Student: The target is N-(5'-phosphoribosyl)anthranilate isomerase from Alphaproteobacteria, possibly just one domain: MYNPFIQRIFQSRQARNGGLVRRNIGWVNLFASMEQLEAEVRRRGFHMFVVGDQALILCNSGGLTLVC

The starting antibody Fv, numbered sequentially along each chain, is: VH: EVQLLESGGGLVQPGGSLRLSCAASGFTVGEFLMSWVRQAPGKGLELVSDIRGKHNGSATYYSDSVKDRFTISRDDSKNTLYLQMNSLRAEDTAVYYCTVHFSPEGDYWGQGTLVTVSS VL: DIQLTQSPSSLSASVGDRVTITCRASQSITSSSSSVFHWYQQKPGKAPKLLIYRASNLQSGVPSRFSGSGSGTDFTLTISSLQPEDFATYYCQHFSTLTYTFGGGTKVEIK

Co-folded model of the target and the binder:
Amino acid sequence: MYNPFIQRIFQSRQARNGGLVRRNIGWVNLFASMEQLEAEVRRRGFHMFVVGDQALILCNSGGLTLVC
Amino acid sequence: EVQLLESGGGLVQPGGSLRLSCAASGFTVGEFLMSWVRQAPGKGLELVSDIRGKHNGSATYYSDSVKDRFTISRDDSKNTLYLQMNSLRAEDTAVYYCTVHFSPEGDYWGQGTLVTVSS
Amino acid sequence: DIQLTQSPSSLSASVGDRVTITCRASQSITSSSSSVFHWYQQKPGKAPKLLIYRASNLQSGVPSRFSGSGSGTDFTLTISSLQPEDFATYYCQHFSTLTYTFGGGTKVEIK
Repeated sequence: MYNPFIQRIFQSRQARNGGLVRRNIGWVNLFASMEQLEAEVRRRGFHMFVVGDQALILCNSGGLTLVC
Repeated sequence: EVQLLESGGGLVQPGGSLRLSCAASGFTVGEFLMSWVRQAPGKGLELVSDIRGKHNGSATYYSDSVKDRFTISRDDSKNTLYLQMNSLRAEDTAVYYCTVHFSPEGDYWGQGTLVTVSS
Repeated sequence: DIQLTQSPSSLSASVGDRVTITCRASQSITSSSSSVFHWYQQKPGKAPKLLIYRASNLQSGVPSRFSGSGSGTDFTLTISSLQPEDFATYYCQHFSTLTYTFGGGTKVEIK
């Protein structure tokens, strides 16, 4: 079952271009859940980070190296 | 097609109780933010209560004007949202709207049900 | 809690008039990732409908004569050339990750 709030994240221009999408965790929790978001990010093979009150979704499947 | 149909409004005396229902179709009630918004005759809109989806523990909100008197709930088997209104006062007289939000700008509203609290 | 004060509370105008409605917030709303500002239209006997979202974006199907502007504490809804179907009550809304509130409304009536 797809959540419209989650689906719209991945329909954005940034998401389609393999870029970074930022969403406030408060909105995610209001209209969906962080669990639903994580599941969809994992299903797509993308990466998700939490920085403060923001979820950052890197919409590509490339290997990840933490530089700093 | 998303549809919301409120029912259960009517005339009630001060101190009485009434339960409003909002039958939903086109989505699963327990998954999304749902709210009751009221409008007193000739007045503006006031958020009364909301309930968040199950994935967020079904957390609830109540305005100070109704806290401890009203209870929001839902029945997933009937795909229906409820508002239990107790200790009703004249100032609770309003049209009560049921709403659902899929995003901050993605909302749907019912047509409302009138509650009249009068001696 | 953010309080919204709309001005005027009512106005009378003729078809073709330019109409401006303001909404003032008790605290700044700008640039917050955790709150947004909307305008709703409500016709008699009907539920409100979203008209302008995030201060300045027209909802699908809304005519281009409607526009929204503003930031911080001061927001404006403008109807550039009033049409018969625009006689309605208009509400501003603040929608945060915690709750939402409405302004008191502005009734636009035929002169």

All structures and binding effects we discuss are computed predictions, not measurements.

The first round makes heavy R52→F and light S96→T. The arginine rests against target L30, and the serine grazes target W27 and L30. What happens?

Tutor: Predicted affinity decreases sharply. The complex has no reliable modelled arrangement, so contacts cannot explain why. The starting design remains our template.

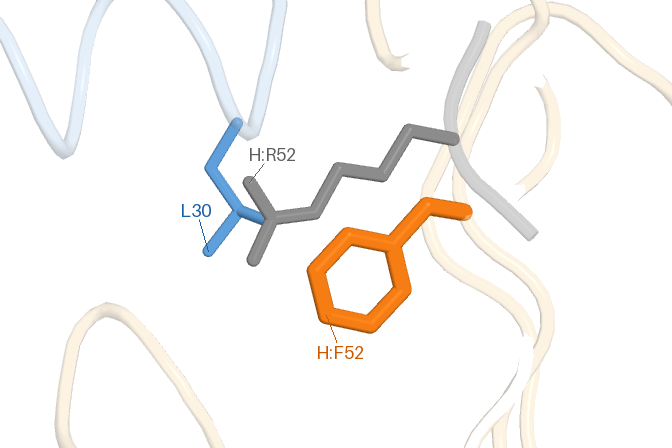
Heavy R52→F beside target L30, with old side chains gray, new ones orange and target residues blue. Only one of the repeated predictions is pictured each time, with dashes for its possible hydrogen bonds; the text goes by what most predictions agree on, which may be fewer bonds.

Student: Next come heavy H55→T, N56→L and S103→Y. H55 touches target S33 and hydrogen-bonds to Q36, N56 bonds to the target's N29 backbone, and S103 brushes target F5, R8 and F31.

Tutor: These are predicted to impair binding severely, again leaving the pose uncertain. Losing hydrogen-bonding groups or crowding in a tyrosine could each be responsible.

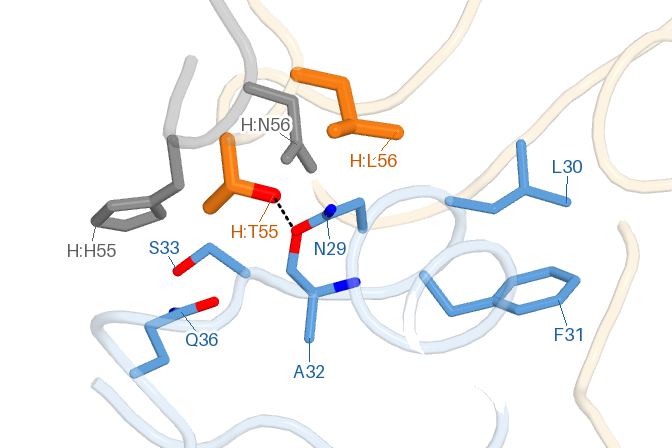
Heavy H55→T and N56→L near target N29, S33 and Q36.

Student: What about heavy S103→T with light S33→D and L98→R? Heavy S103 skims target F5, R8 and F31, light S33 hydrogen-bonds to target N24 and W27, and light L98 has no stable contact.

Tutor: Predicted affinity increases, and all three enter the template. Heavy T103 packs against target F5 and hydrogen-bonds to R8. Light D33 keeps the backbone bond to target W27 and adds a salt bridge with R22, while light R98 stays out of contact. Giving both target arginines partners plausibly helps.

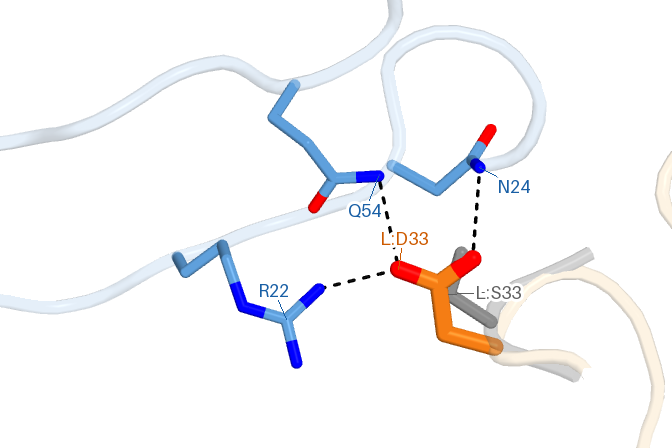
Light S33→D with target R22, N24 and Q54.

Student: Now heavy R52→Q and light F95→V. The arginine contacts target L30, and the phenylalanine lies against target W27, L30 and F31.

Tutor: The pair is far inferior by the score. Heavy Q52 still reaches target L30, but light V95 only brushes W27 and F31. Valine is probably too short for this hydrophobic patch.

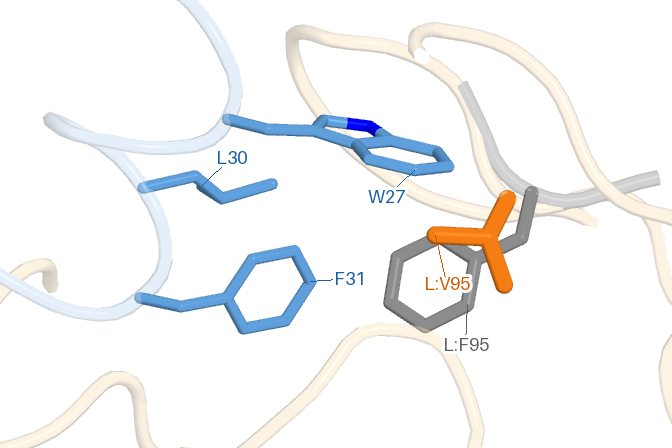
Light F95→V with target W27, L30 and F31.

Student: Then heavy G106→L and light S34→T? The glycine has no lasting contact, and the serine just reaches target N24 and W27.

Tutor: They are predicted to boost binding, and both are kept. Heavy L106 leans on target R8 and light T34 on target N24, though light F95 loses target L30. The added carbon likely provides useful packing against these polar residues.

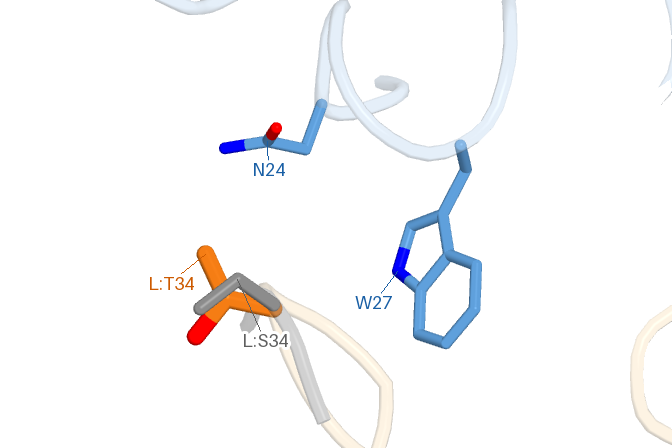
Light S34→T beside target N24 and W27.

Student: How about heavy L33→Y and light F95→P? The leucine sits on target L30, the phenylalanine on target W27 and F31.

Tutor: Predicted affinity decreases. Heavy Y33 gains target F31, but light P95 loses it, and light D33 drops its bonds to target W27 and Q54. Proline may cover less surface and reshape the loop.

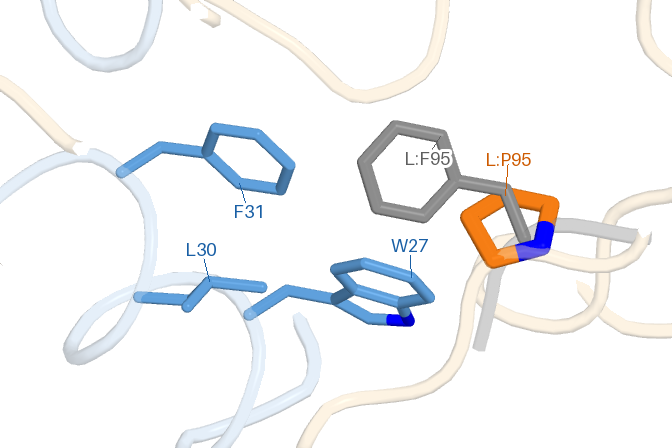
Light F95→P with target W27, L30 and F31.

Student: Consider heavy T103→D and light T97→E. Heavy T103 contacts target F5 and hydrogen-bonds to R8, while light T97 lies on target G26 and W27.

Tutor: Binding is predicted to diminish greatly. Heavy D103 forms a salt bridge with target R8, but light E97 loses target G26 and light V36 loses target W27. Stripping water from carboxylates beside aromatic rings may cost more than the bridge returns.

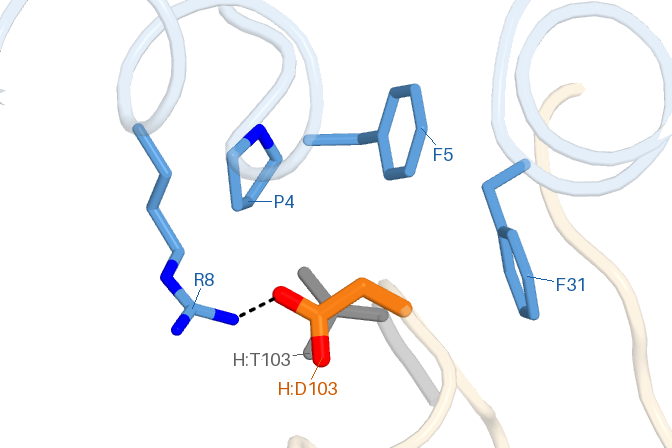
Heavy T103→D with target P4, F5, R8 and F31.

Student: Suppose we take heavy H55→N, heavy T103→N and light D33→N. H55 touches target S33 and Q36, T103 holds target F5 and R8, and D33 engages target R22, W27 and Q54.

Tutor: Predicted affinity falls steeply. Heavy N55 retains only target Q36, heavy N103 hardly reaches its neighbors, and light N33 keeps just the backbone bond to target W27. Both target arginines lose polar partners, which probably contributes.

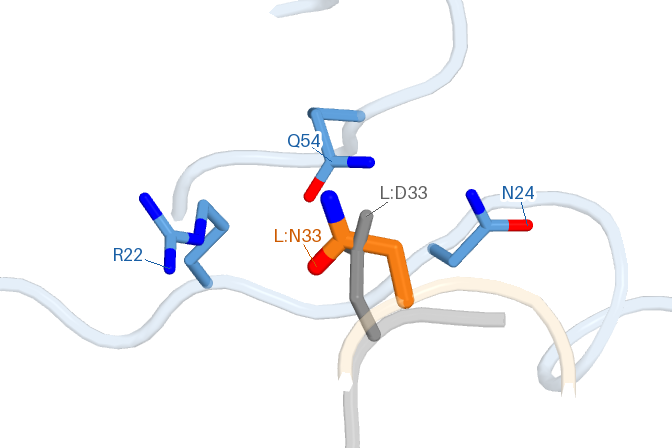
Light D33→N with target R22, N24 and Q54.

Student: And heavy L33→F with heavy S58→G? The leucine touches target L30, while the serine has no regular partner.

Tutor: This design is superior by the score and becomes the template. Heavy F33 spans target L30 and F31, while heavy G58 makes no steady contact. Broader hydrophobic coverage is a plausible reason, although the glycine could also matter.

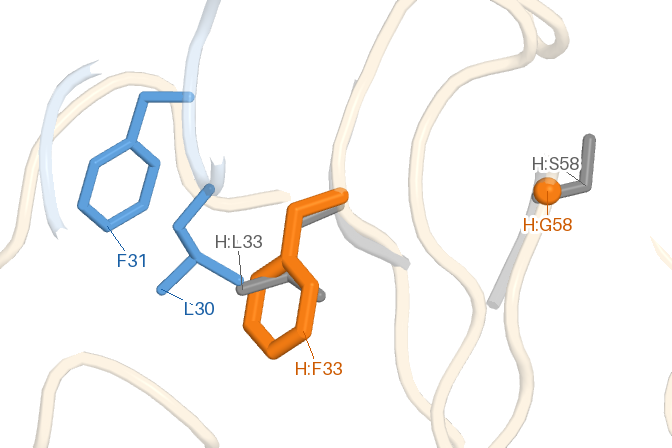
Heavy L33→F and S58→G, shown with target L30 and F31.

Student: Next are heavy H101→F and light S96→F. The histidine rests on target F31, and the serine grazes target W27 and L30.

Tutor: They are predicted to impair binding. Heavy F101 scarcely meets target F31, and heavy F33 loses it. Light F96 gains a backbone bond to target W27, but light D33 loses its own. The new rings may displace their neighbors.

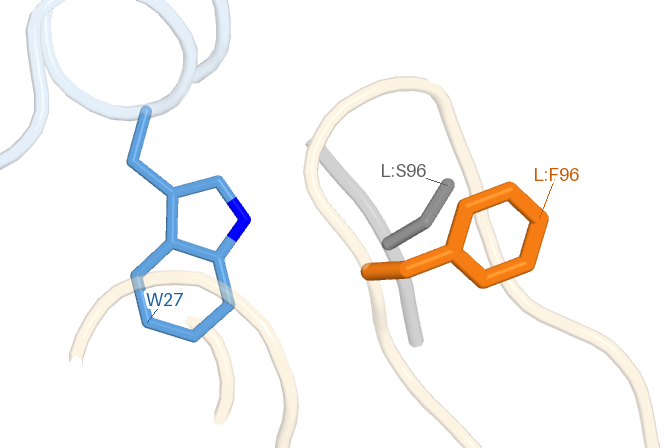
Light S96→F beside target W27.

Student: What of heavy T103→G and light F95→M? The threonine engages target F5 and R8, the phenylalanine target W27 and F31.

Tutor: The result is inferior by the score. Heavy G103 cannot supply the hydroxyl bond to target R8, and light M95 holds only target W27. Either loss could account for it.

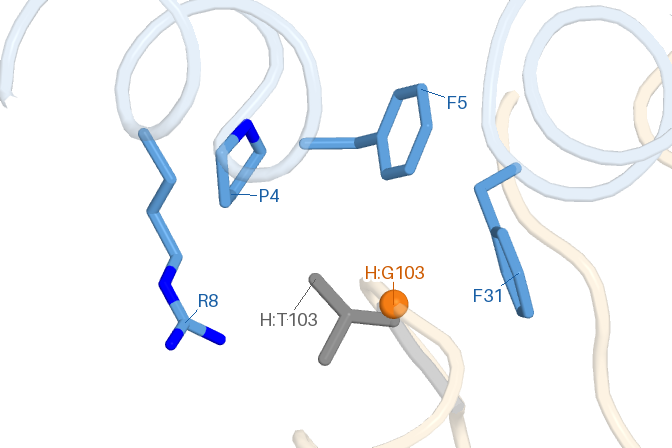
Heavy T103→G with target P4, F5, R8 and F31.

Student: Now heavy R52→V and F102→W, where the old residues contact target L30 and P4, respectively.

Tutor: Predicted affinity decreases. Heavy V52 only skims target N29 and L30. Heavy W102 keeps target P4, but neighboring T103 lets go of target R8, so the larger ring may shift the loop.

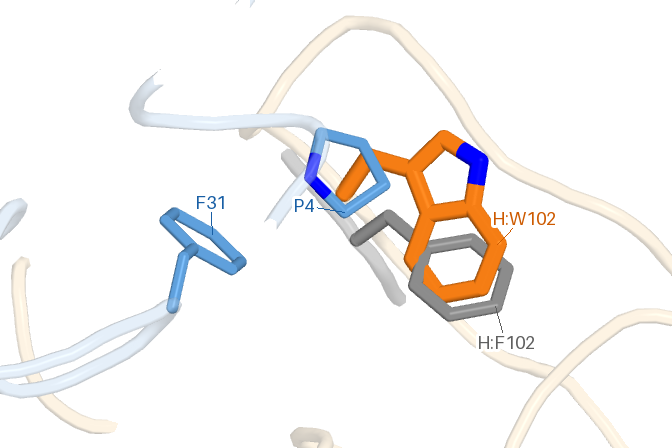
Heavy F102→W with target P4 and F31.

Student: What follows from heavy F33→S and T103→N? The ring covers target L30 and F31, and the threonine meets target F5 and R8.

Tutor: A large decrease in predicted affinity. Heavy S33 trades its packing for a bond to the target's L30 backbone. Heavy N103 still touches target F5 and bonds to R8, though heavy L106 loses R8. Uncovering the hydrophobic patch seems the likelier cost.

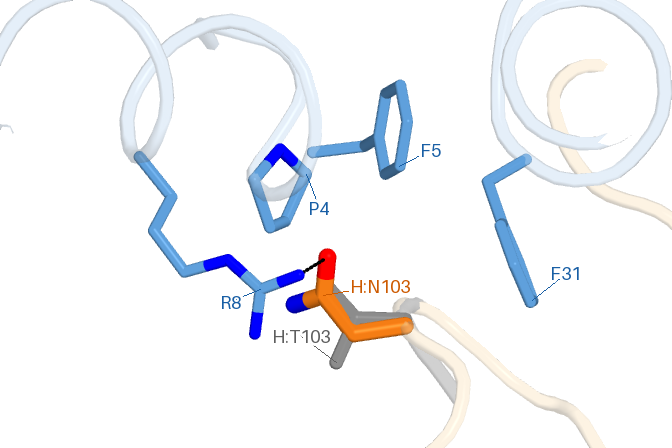
Heavy T103→N with target P4, F5, R8 and F31.

Student: Take heavy T28→I with light F95→V and S96→L. T28 grazes target M1, F95 sits on target W27 and F31, and S96 brushes target W27 and L30.

Tutor: These are predicted to diminish binding strongly. Heavy I28 has no stable contact, light V95 and L96 make only glancing ones, and packing against target R8 is lost. Removing the ring at light 95 is again a suspect.

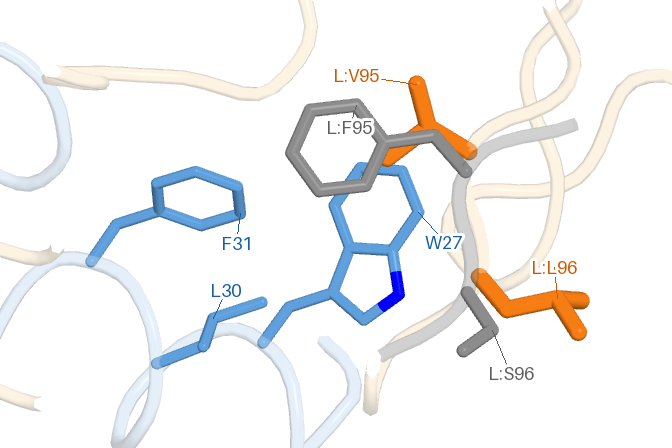
Light F95→V and S96→L with target W27, L30 and F31.

Student: How do heavy F102→V and light D33→Y fare? F102 touches target P4. D33 pairs with target R22 and bonds to N24, W27 and Q54, but sits near the like-charged target D53.

Tutor: They are much inferior by the score. Light Y33 exchanges the salt bridge for packing and a hydrogen bond to target D53. Heavy V102 still touches target P4, but heavy L106 loses target R8. Shrinking heavy 102 may unsettle that loop, though the contacts leave the cause unclear.

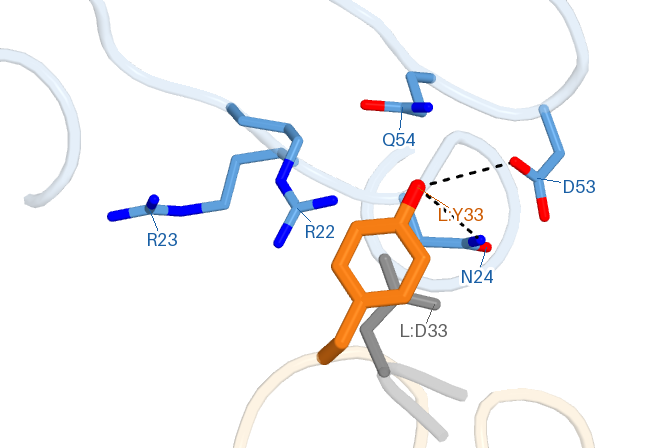
Light D33→Y with target R22, R23, N24, D53 and Q54.

Student: And heavy R52→Y with light D33→W? The arginine lies on target L30, and the aspartate has that same network around target R22.

Tutor: Predicted affinity is essentially unchanged, so the template stays. Heavy Y52 keeps target L30, though heavy F33 loses target F31. Light W33 spreads across target R22, R23, N24, D53 and Q54 and hydrogen-bonds to D53. That broad contact may offset the missing salt bridge.

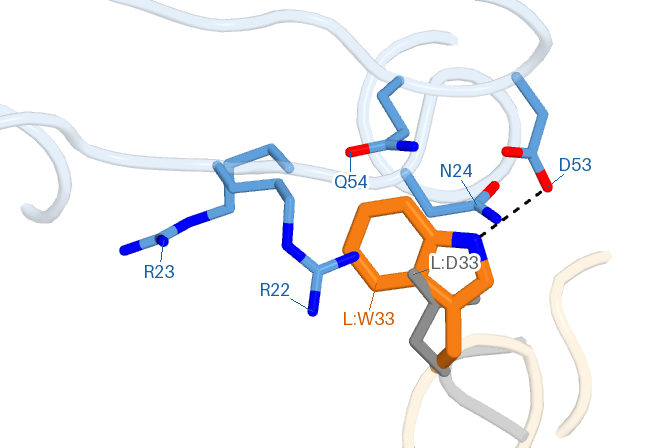
Light D33→W with target R22, R23, N24, D53 and Q54.

Student: Then heavy R52→G with light S35→A and T97→S? R52 contacts target L30, S35 grazes target W27, and T97 lies against target G26 and W27.

Tutor: The set is predicted to impair binding. Heavy G52 loses contact, light A35 still grazes target W27, and light S97 swaps packing for a backbone bond to that tryptophan. Less coverage of the target helix probably hurts.

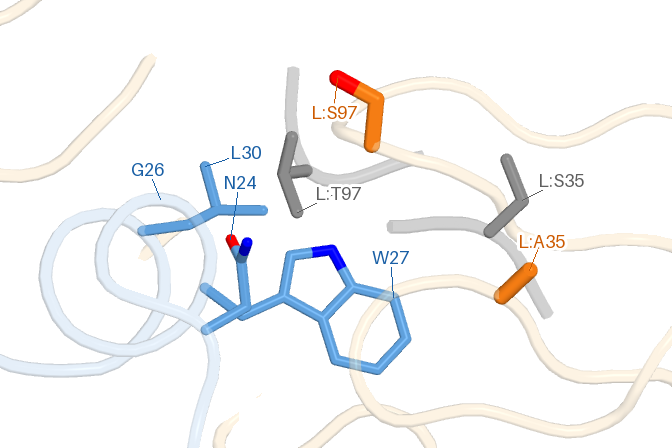
Light T97→S and S35→A with target N24, G26, W27 and L30.

Student: What about heavy F33→L and light D33→G? The phenylalanine covers target L30 and F31, and the aspartate engages target R22, N24, W27 and Q54.

Tutor: Predicted affinity decreases. Heavy L33 still reaches both hydrophobic residues, but light G33 retains only the backbone bond to target W27. The vanished polar network is the more visible loss.

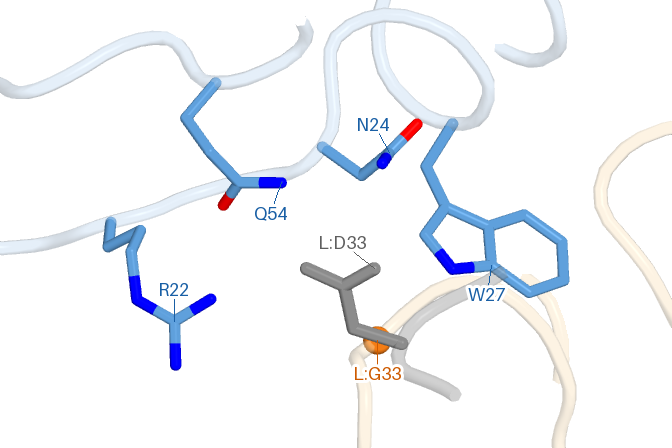
Light D33→G with target R22, N24, W27 and Q54.

Student: Which design comes out best, and what does this target want?

Tutor: The best carries heavy L33→F, S58→G, S103→T and G106→L, plus light S33→D, S34→T and L98→R. Its predicted affinity is far above the start's, with a confidently modelled interface: VH: EVQLLESGGGLVQPGGSLRLSCAASGFTVGEFFMSWVRQAPGKGLELVSDIRGKHNGGATYYSDSVKDRFTISRDDSKNTLYLQMNSLRAEDTAVYYCTVHFTPELDYWGQGTLVTVSS VL: DIQLTQSPSSLSASVGDRVTITCRASQSITSSDTSVFHWYQQKPGKAPKLLIYRASNLQSGVPSRFSGSGSGTDFTLTISSLQPEDFATYYCQHFSTRTYTFGGGTKVEIK

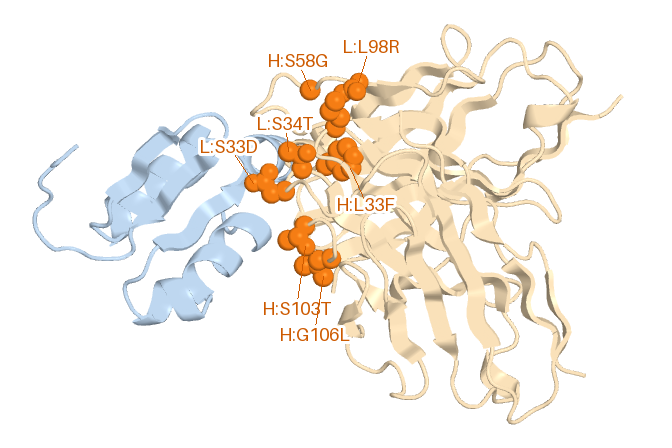
The whole final complex, target pale blue and binder pale orange, with side chains that differ from the start as orange spheres.

Tutor: The predictions favor hydrophobic cover for target W27, L30 and F31, with phenylalanines at heavy 33 and light 95, supported by heavy H101 and P104 and light V36 and T97. Heavy 52 seems to need a large side chain against target L30, arginine or perhaps tyrosine, while heavy N56 bonds to the nearby target backbone.

Around target P4, F5 and R8, they favor phenylalanine at heavy 102, threonine's methyl and hydroxyl at heavy 103, and leucine at heavy 106. Near target R22 and N24, they favor aspartate at light 33, with tryptophan a possible alternative.

They disfavor shrinking the hydrophobic core, crowding light 96, and placing carboxylates at heavy 103 and light 97. Because mutations always come in groups, each single-position preference remains an inference.